Client: The target is an LTD domain-containing protein from Streptosporangiaceae: MFSRLLASAVVTSAVLVPFAQPAAAAAPSVQITRIYYDSPGTDTRSNTVINREYVTIKNTNRVNINIGGWVLVDRSNHRYVFRAGQIIGAGKSLTIRTGKGTNTSTTLYQGRGWYVWNNDKDTAYLRKSNGALADYCSYNSTRTSYKNC

The starting antibody Fv, numbered sequentially along each chain, is: VH: EVQLQESGPSLVKPSQTLSLTCSVTGDSITSDHWSWIRKFPGNKLEYMGYIRSKRRSFYHPSLKSRISITRDTSKNQYYLQLNSVTTEDTATYYCASGSLEVWGAGTTVTVSS VL: DIVLTQSPATLSVTPGDSVSLSCRASQSVNEYLHWYQQKSHESPRLLIKYASTLQSGIPSRFSGSGSGTDFTLSINSVETEDFGMYFCQQDLDVPFTFGGGTKLEIK

Backbone model:
């Protein structure tokens, strides 16, 4: 909750200016809420172990958001693109797992046969389809396997 | 900008160990995972493996019994060791960032008596 | 292992020609297919990431298309600096693999 300070819209809100432009409400964002980056044990090709690595995002808005074409990406340009028409429901979360699986209403799969997230330091970026940054979350610890953002 | 530079011998005798160093500047090696790739005569590229931490390496299965990839965060370097080399290990060896976006210049290693 | 088969092995063209290079994967790699250029005495240079995303600093005459198993790198109006080797690479599944390459050479 406190990590949002850095993502604040400048000036929030409003900014600024005359009157009409920004106030329309800084739309509540889709936020990264957790990165689970260090699957237990040694790295193996096991899909079960690969799938313990994930990122969770949450729509904090009161309306559904179409996130088709949005991108989840790390510092090393390991990219996942949300498919066209992907919705994240008002107040709902989606979990994006690294490995293979069949997508459900709550869980999406990158389909990879190997790991993405560094186990000591990385950053997850969530970008809108136009490239604008929606959120990010960084971790720099080997003492834990996850970070709540 | 991230830059990578390989160093090590250009000639190694059969049955010996090939040891190469990759020096990384412009970023900390803790911020990415780091790869070794080699290119054989005839333009065949092989992804050899990477390191994310001292317990988190991937090695190509055909090399798994002979390869070791390690790092030294205080020197911002990572290393390749390939044991028991033969003439079939003659190649140009590259270090690269984990996404393979940034590559070193490559170092040619000949295995010959 | 996922085998990437590139064709043709050699492509001889005159500057100004437009060309397409093929990469076919032995099983689906989704969009996790990338294209590299390597000129003589240079290291590989990333051109296209994720099948179709042109990298910063790469001329717009390069483009990529495809998904799944069939991928194409296109060069519109080849320039003299474009001659060299072109490789595709997949990072969907380990071991990560490269194609055998296509040599683009002057006719």
């Amino acid at each position: 909750m406190f990590s949002r300070l850095l993502a604040s819209a400048v000036v929030t809100s409003a900014v600024l200016v005359p009157f009409a432009q920004p106030a329309a409400a800084a739309a509540p964002s889709v936020q990264i809420t957790r990165i689970y980056y260090d699957s237990p044990g040694t790295d193996t090709r096991s899909n079960t172990v690969i799938n313990r690595e994930y990122v969770t995002i949450k729509n904090t808005n009161r309306v559904n958001i179409n996130i088709g074409g949005w991108v989840l990406v790390d510092r090393s340009n390991h990219r996942y693109v949300f498919r066209a028409g992907q919705i994240i429901g008002a107040g709902k979360s989606l979990t994006i797992r690294t490995g293979k699986g069949t997508n459900t209403s709550t869980t999406l799969y990158q389909g990879r046969g190997w790991y993405v997230w560094n186990n000591d330091k990385d950053t997850a970026y969530l970008r809108k389809s136009n490239g604008a940054l929606a959120d990010y979350c960084s971790y720099n610890s080997t003492r834990t396997s996850y970070k709540n953002c | 900008e991230v830059q990578l530079q390989e160093s090590g011998p250009s000639l190694v005798k059969p049955s010996q160990t090939l040891s190469l160093t990759c020096s990384v500047t412009g970023d900390s090696i803790t911020s990415d995972h780091w790869s070794w790739i080699r290119k054989f005569p005839g333009n065949k590229l092989e992804y050899m493996g990477y390191i994310r931490s001292k317990r988190r390496s991937f090695y190509h299965p055909s090399l798994k019994s002979r390869i070791s990839i390690t790092r030294d965060t205080s020197k911002n370097q990572y290393y390749l060791q390939l044991n028991s080399v033969t003439t079939e290990d003659t190649a140009t060896y590259y270090c690269a960032s984990g996404s393979l976006e940034v590559w070193g210049a490559g170092t040619t290693v000949t295995v010959s008596s | 292992d996922i085998v990437l088969t590139q064709s043709p092995a050699t492509l001889s063209v005159t500057p100004g020609d437009s060309v397409s290079l093929s990469c076919r994967a032995s099983q689906s790699v989704n969009e996790y297919l990338h294209w590299y250029q390597q000129k003589s005495h240079e290291s590989p240079r990333l051109l296209i990431k994720y099948a179709s995303t042109l990298q910063s600093g790469i001329p717009s005459r390069f483009s990529g298309s495809g998904s799944g198993t069939d991928f194409t790198l296109s060069i519109n109006s080849v320039e003299t600096e474009d001659f060299g080797m072109y490789f595709c690479q997949q990072d969907l599944d380990v071991p990560f693999t490269f194609g055998g390459g296509t040599k683009l050479e002057i006719k």

Consultant: The structures and binding effects I describe, however plausible, are computed rather than measured.

Client: Briefly, what is the expected effect of VL Tyr50 to Val?

Consultant: It is expected to diminish binding greatly. This CDR-L2 tyrosine hydrogen-bonds to the backbone of target Asn77 and Arg79 and lies against His78 and Arg79. Valine lacks both ring and hydroxyl, which probably explains why the variant has no reliable pose. The start remains the running best.

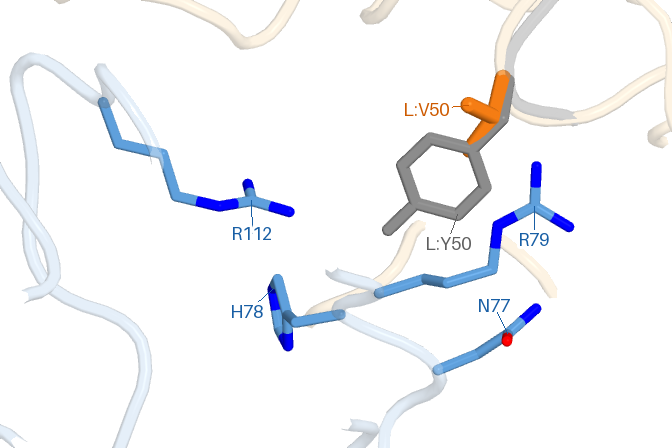
VL Tyr50 to Val is overlaid on the earlier pose, with the old side chain gray, the new orange, and target Asn77, His78 and Arg79 blue. In every panel, a dashed line is a polar contact in that particular model; the text follows the consensus of the predictions, so the two can differ.

Client: Evaluate VH Asp27 to Tyr, Ser31 to Tyr and Asp32 to Ser, with VL Tyr32 to Gln.

Consultant: Predicted affinity falls steeply. VH Asp27 ordinarily forms a salt bridge with target Arg75, VH Asp32 hydrogen-bonds to target Ser76, and VL Tyr32 engages target Gln110 and Arg112. VH Ser31 only grazes the surface. With no dependable new pose, blame cannot be apportioned.

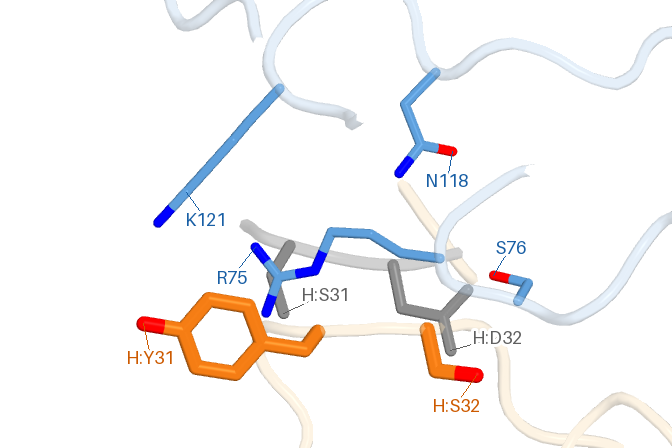
VH Ser31 to Tyr and Asp32 to Ser appear with target Arg75 and Ser76.

Client: Rank VH Arg52 to Met, Lys54 to Arg, Arg56 to Lys and Gly98 to Lys, together, against the running best.

Consultant: The variant is predicted to be stronger, and all four changes carry forward. VH positions 52 and 56 give up salt bridges to target Asp43, and 56 also to Asp38. Instead, VH Met52 rests on target Asn118, while VH Lys56 pairs with target Glu53 and bonds to the Tyr37 and Trp117 backbones. VH Lys98 adds hydrogen bonds to target His78 and Tyr115; VH position 54 makes no lasting contact either way. No single change can claim the gain.

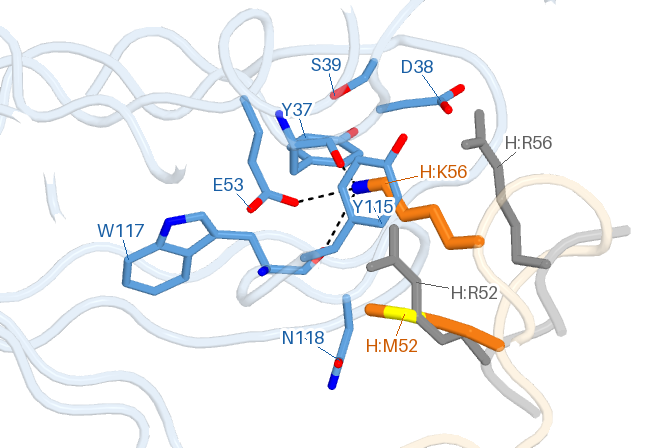
VH Arg56 to Lys and Arg52 to Met appear with target Tyr37, Glu53, Trp117 and Asn118.

Client: True or false: VH Thr30 to Asp and His33 to Thr, with VL Tyr32 to Glu and Phe96 to Val, would cost binding.

Consultant: True, the predicted loss is large, and no convincing pose emerges. VH Thr30 hardly meets the target, but three contacting rings disappear: VH His33 on target Asn118, VL Tyr32 on target Arg112 and VL Phe96 on target Trp114. Smaller replacements may leave gaps.

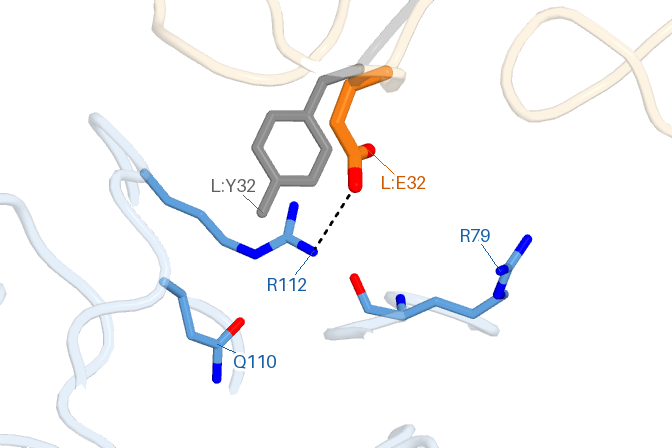
VL Tyr32 to Glu appears with target Arg79, Gln110 and Arg112.

Client: What should I expect from VH Tyr50 to Asp with VL Leu92 to Thr?

Consultant: The pair is expected to enhance binding, and becomes the running best. VH Asp50 surrenders the tyrosine's hydrogen bond and packing with target Trp114, and VH Lys98 loses its bond to target Tyr115. VL position 92 keeps its backbone bond to target Gly113. These contacts do not explain the gain.

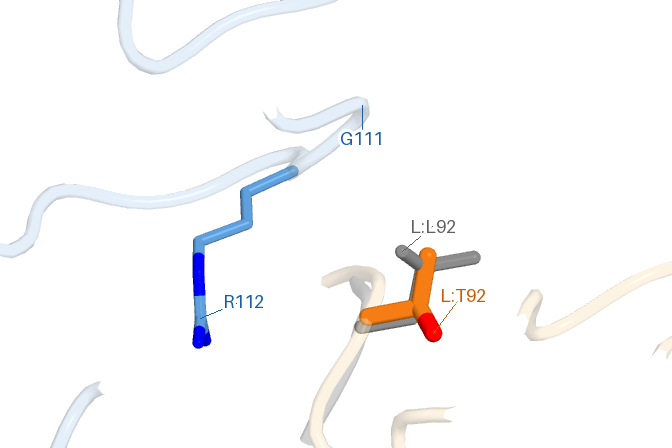
VL Leu92 to Thr appears with target Gly111 and Arg112.

Client: How does VH Ser31 to Lys with VL Asn30 to Asp affect affinity?

Consultant: Computed affinity decreases sharply, without a trustworthy pose. Both original residues only brush the target, VH Ser31 near target Arg75 and Lys121, VL Asn30 near target Gln110 and Gly111. Lysine might be repelled by those positive neighbours, but neither change is isolated.

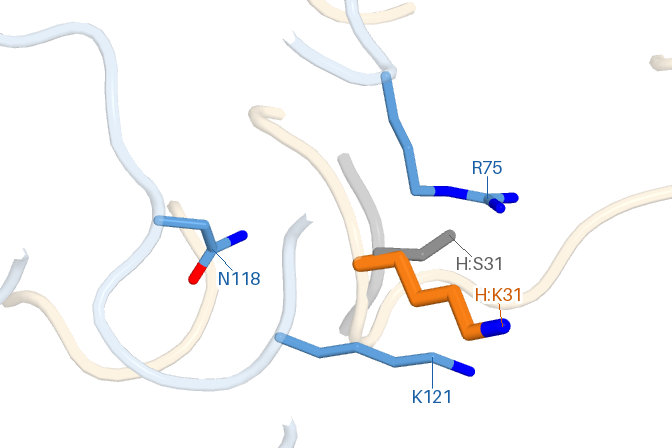
VH Ser31 to Lys is overlaid on the earlier pose beside target Arg75, Asn118 and Lys121.

Client: Which binds more strongly, the running best or a variant with VH His33 to Trp, Asp50 to Tyr, Met52 to Arg and Ser57 to Thr?

Consultant: The running best, by a wide predicted margin. Yet VH Trp33 gains packing on target Trp114 through Val116, VH Tyr50 regains target Trp114, and VH Arg52 again pairs with target Asp43. VH position 57 stays marginal. VH Arg71 loses its salt bridge to target Asp120, but the contacts poorly explain such a drop.

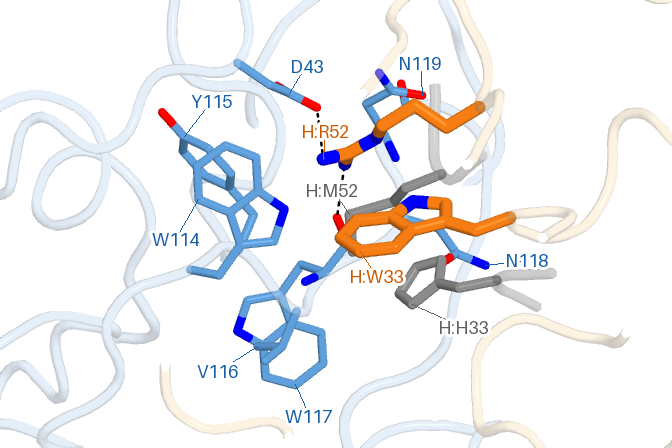
VH Met52 to Arg and His33 to Trp appear with target Asp43 and Trp114 through Asn119.

Client: True or false: VL Asp93 to Asn would cost binding.

Consultant: True, much is predicted to be lost. This CDR-L3 aspartate forms a salt bridge with target Lys100 and bonds to the Gly113 backbone. Asparagine is similarly sized but neutral, so charge probably matters, though the variant cannot be placed reliably.

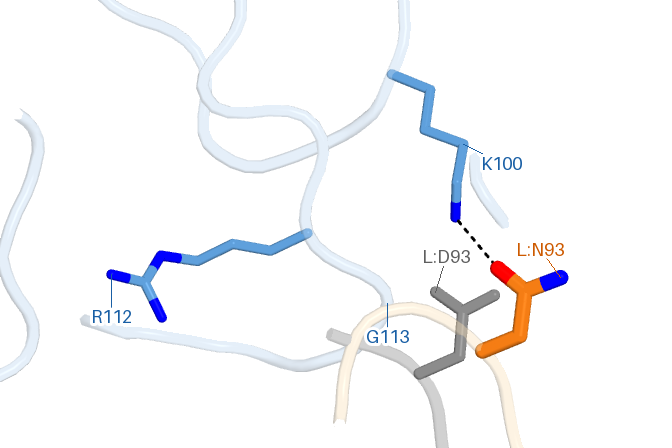
VL Asp93 to Asn appears with target Lys100, Arg112 and Gly113.

Client: In short, what should VH His33 to Trp do alone?

Consultant: It is expected to enhance binding, and is kept. Histidine at this CDR-H1 position only skims the target, whereas tryptophan spreads across target His78 and Tyr115 through Asn118. The larger ring plausibly fills underused space. That suggests the earlier combination containing it suffered from the accompanying changes.

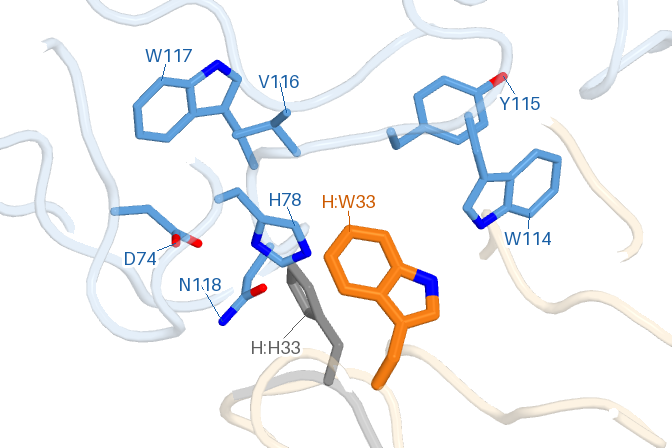
VH His33 to Trp appears with target His78 and Trp114 through Asn118.

Client: Evaluate VH Phe58 to Leu.

Consultant: Modelled affinity decreases. Both side chains touch target Trp114, but a flat aromatic ring may fit it better than branched leucine. Elsewhere, VH Trp33 loses target Trp117 and VH Arg54 loses target Thr142.

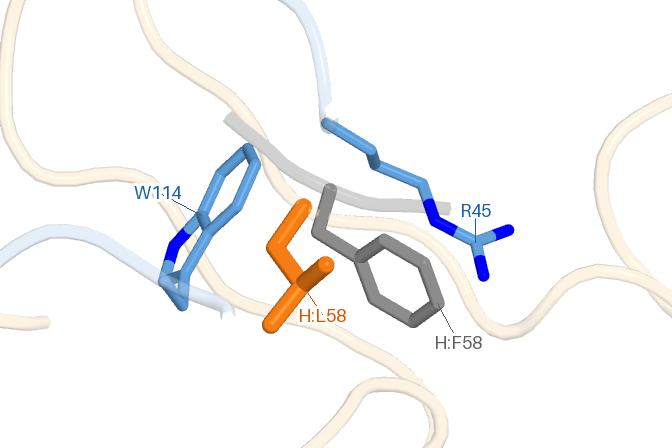
VH Phe58 to Leu appears with target Arg45 and Trp114.

Client: Rank VH Ser31 to Asn plus Lys56 to Asn against the running best.

Consultant: The running best is predicted to bind far more strongly. VH Asn31 gains hydrogen bonds to target Arg75 and Lys121, but VH Asn56 loses the salt bridge to target Glu53 and the bonds to Tyr37, Trp117 and Asn119. Losing lysine's reach and charge is the likelier cause, though it is not tested separately.

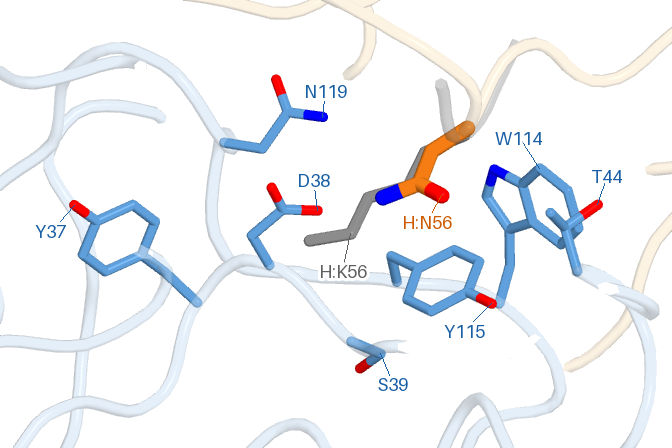
VH Lys56 to Asn appears with target Tyr37, Tyr115 and Asn119.

Client: True or false: VH Lys98 to Arg would sacrifice some binding.

Consultant: True, predicted binding weakens. Lysine in this CDR-H3 position now only grazes target Ser76, while arginine bonds to target His78 and the Tyr115 backbone. However, VH Trp33 trades packing on target Val116 and Trp117 for Trp114, so arginine may disturb a better arrangement nearby.

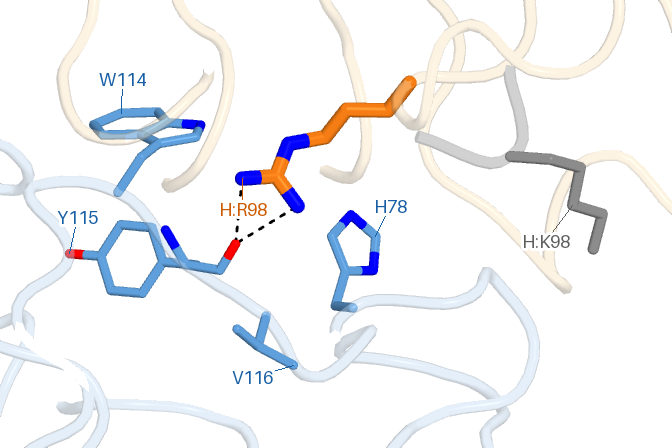
VH Lys98 to Arg appears with target His78 and Tyr115, the old binder overlaid on the new pose.

Client: What is the expected effect of VL Tyr32 to Val?

Consultant: It is expected to diminish binding severely, leaving no credible pose. This CDR-L1 tyrosine bonds to the backbone of target Gln110 and lies against Gln110 and Arg112. Valine cannot supply that bond and probably lacks the reach. The earlier variants carrying glutamine or glutamate here fit that reading.

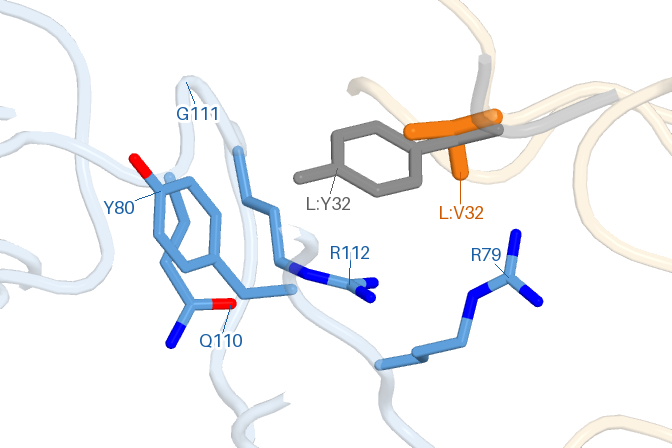
VL Tyr32 to Val is overlaid on the earlier pose beside target Gln110 and Arg112.

Client: Evaluate VH Met52 to Arg with VL Thr92 to Leu.

Consultant: Predicted affinity drops greatly. VH position 52 exchanges packing on target Asn118 and Asn119 for Tyr115, with no salt bridge to compensate. VL Leu92 keeps the backbone bond to target Gly113, while VL Tyr32 loses its packing against target Gln110. Either reversion could be responsible.

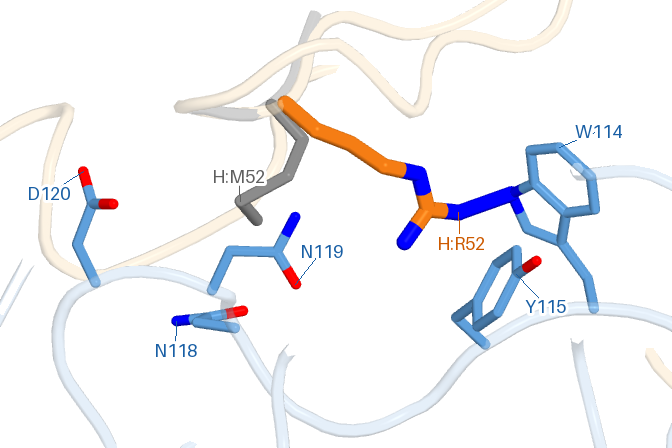
VH Met52 to Arg appears with target Tyr115, Asn118 and Asn119.

Client: How does VH Lys56 to Arg rank against the running best?

Consultant: The running best is computed to be stronger. Arginine pairs with target Asp43 instead of Glu53 and lacks lysine's bonds to the target's Tyr37 and Trp117 backbones. Positive charge alone seems insufficient; lysine's compact tip probably suits that site better.

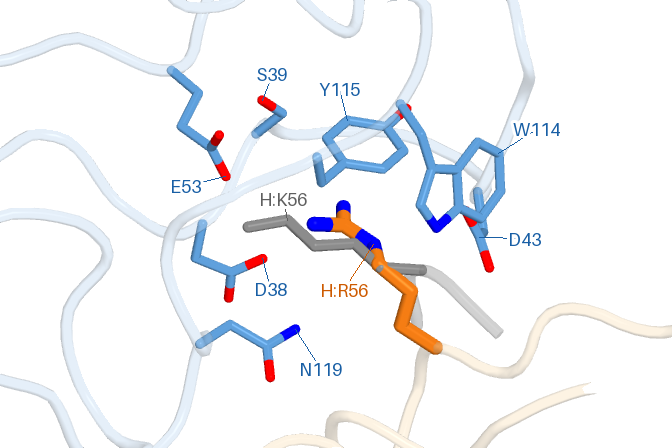
VH Lys56 to Arg appears with target Asp43, Glu53 and Tyr115.

Client: True or false: VL Phe96 to Ser would cost binding.

Consultant: True, a loss is predicted. The CDR-L3 phenylalanine rests against target Trp114, whereas small, polar serine makes no stable contact, probably leaving that ring less covered.

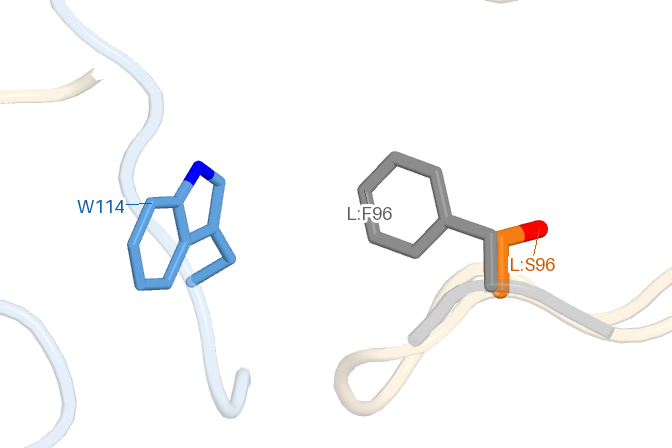
VL Phe96 to Ser appears with target Trp114.

Client: Which design is best overall?

Consultant: The one carrying VH Trp33, Asp50, Met52, Arg54, Lys56 and Lys98 with VL Thr92. It is predicted to bind far better than the start, with a confidently modelled interface: VH: EVQLQESGPSLVKPSQTLSLTCSVTGDSITSDWWSWIRKFPGNKLEYMGDIMSRRKSFYHPSLKSRISITRDTSKNQYYLQLNSVTTEDTATYYCASKSLEVWGAGTTVTVSS VL: DIVLTQSPATLSVTPGDSVSLSCRASQSVNEYLHWYQQKSHESPRLLIKYASTLQSGIPSRFSGSGSGTDFTLSINSVETEDFGMYFCQQDTDVPFTFGGGTKLEIK

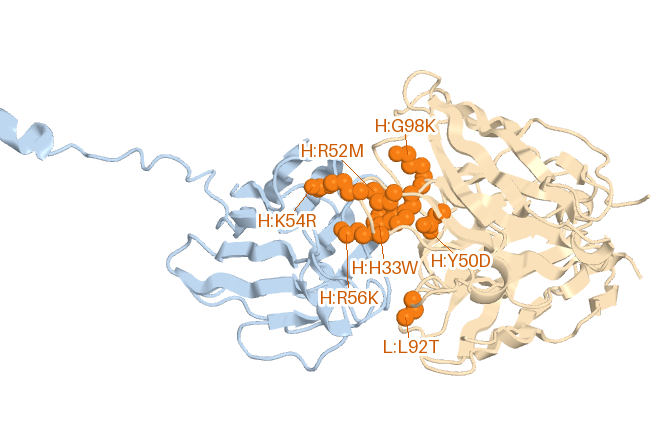
The final complex shows the target pale blue, the binder pale orange, and side chains differing from the start as orange spheres.

Client: What does this target want from a binder?

Consultant: The predictions favor aromatic rings: VH Trp33 across target His78 and Tyr115 through Asn118, VH Phe58 and VL Phe96 against target Trp114, and VL Tyr32 and Tyr50, which combine packing with hydrogen bonds to the target backbone. They also favor precisely placed charges, VH Lys56 for target Glu53 and VL Asp93 for target Lys100. VH Asp50, Met52 and Arg54 and VL Thr92 are supported only in combination.

They argue against shrinking those rings, neutralizing those charges, or substituting arginine at VH 56 or 98. New hydrogen bonds at one position do not guarantee better predicted binding, so check what the neighbours lose.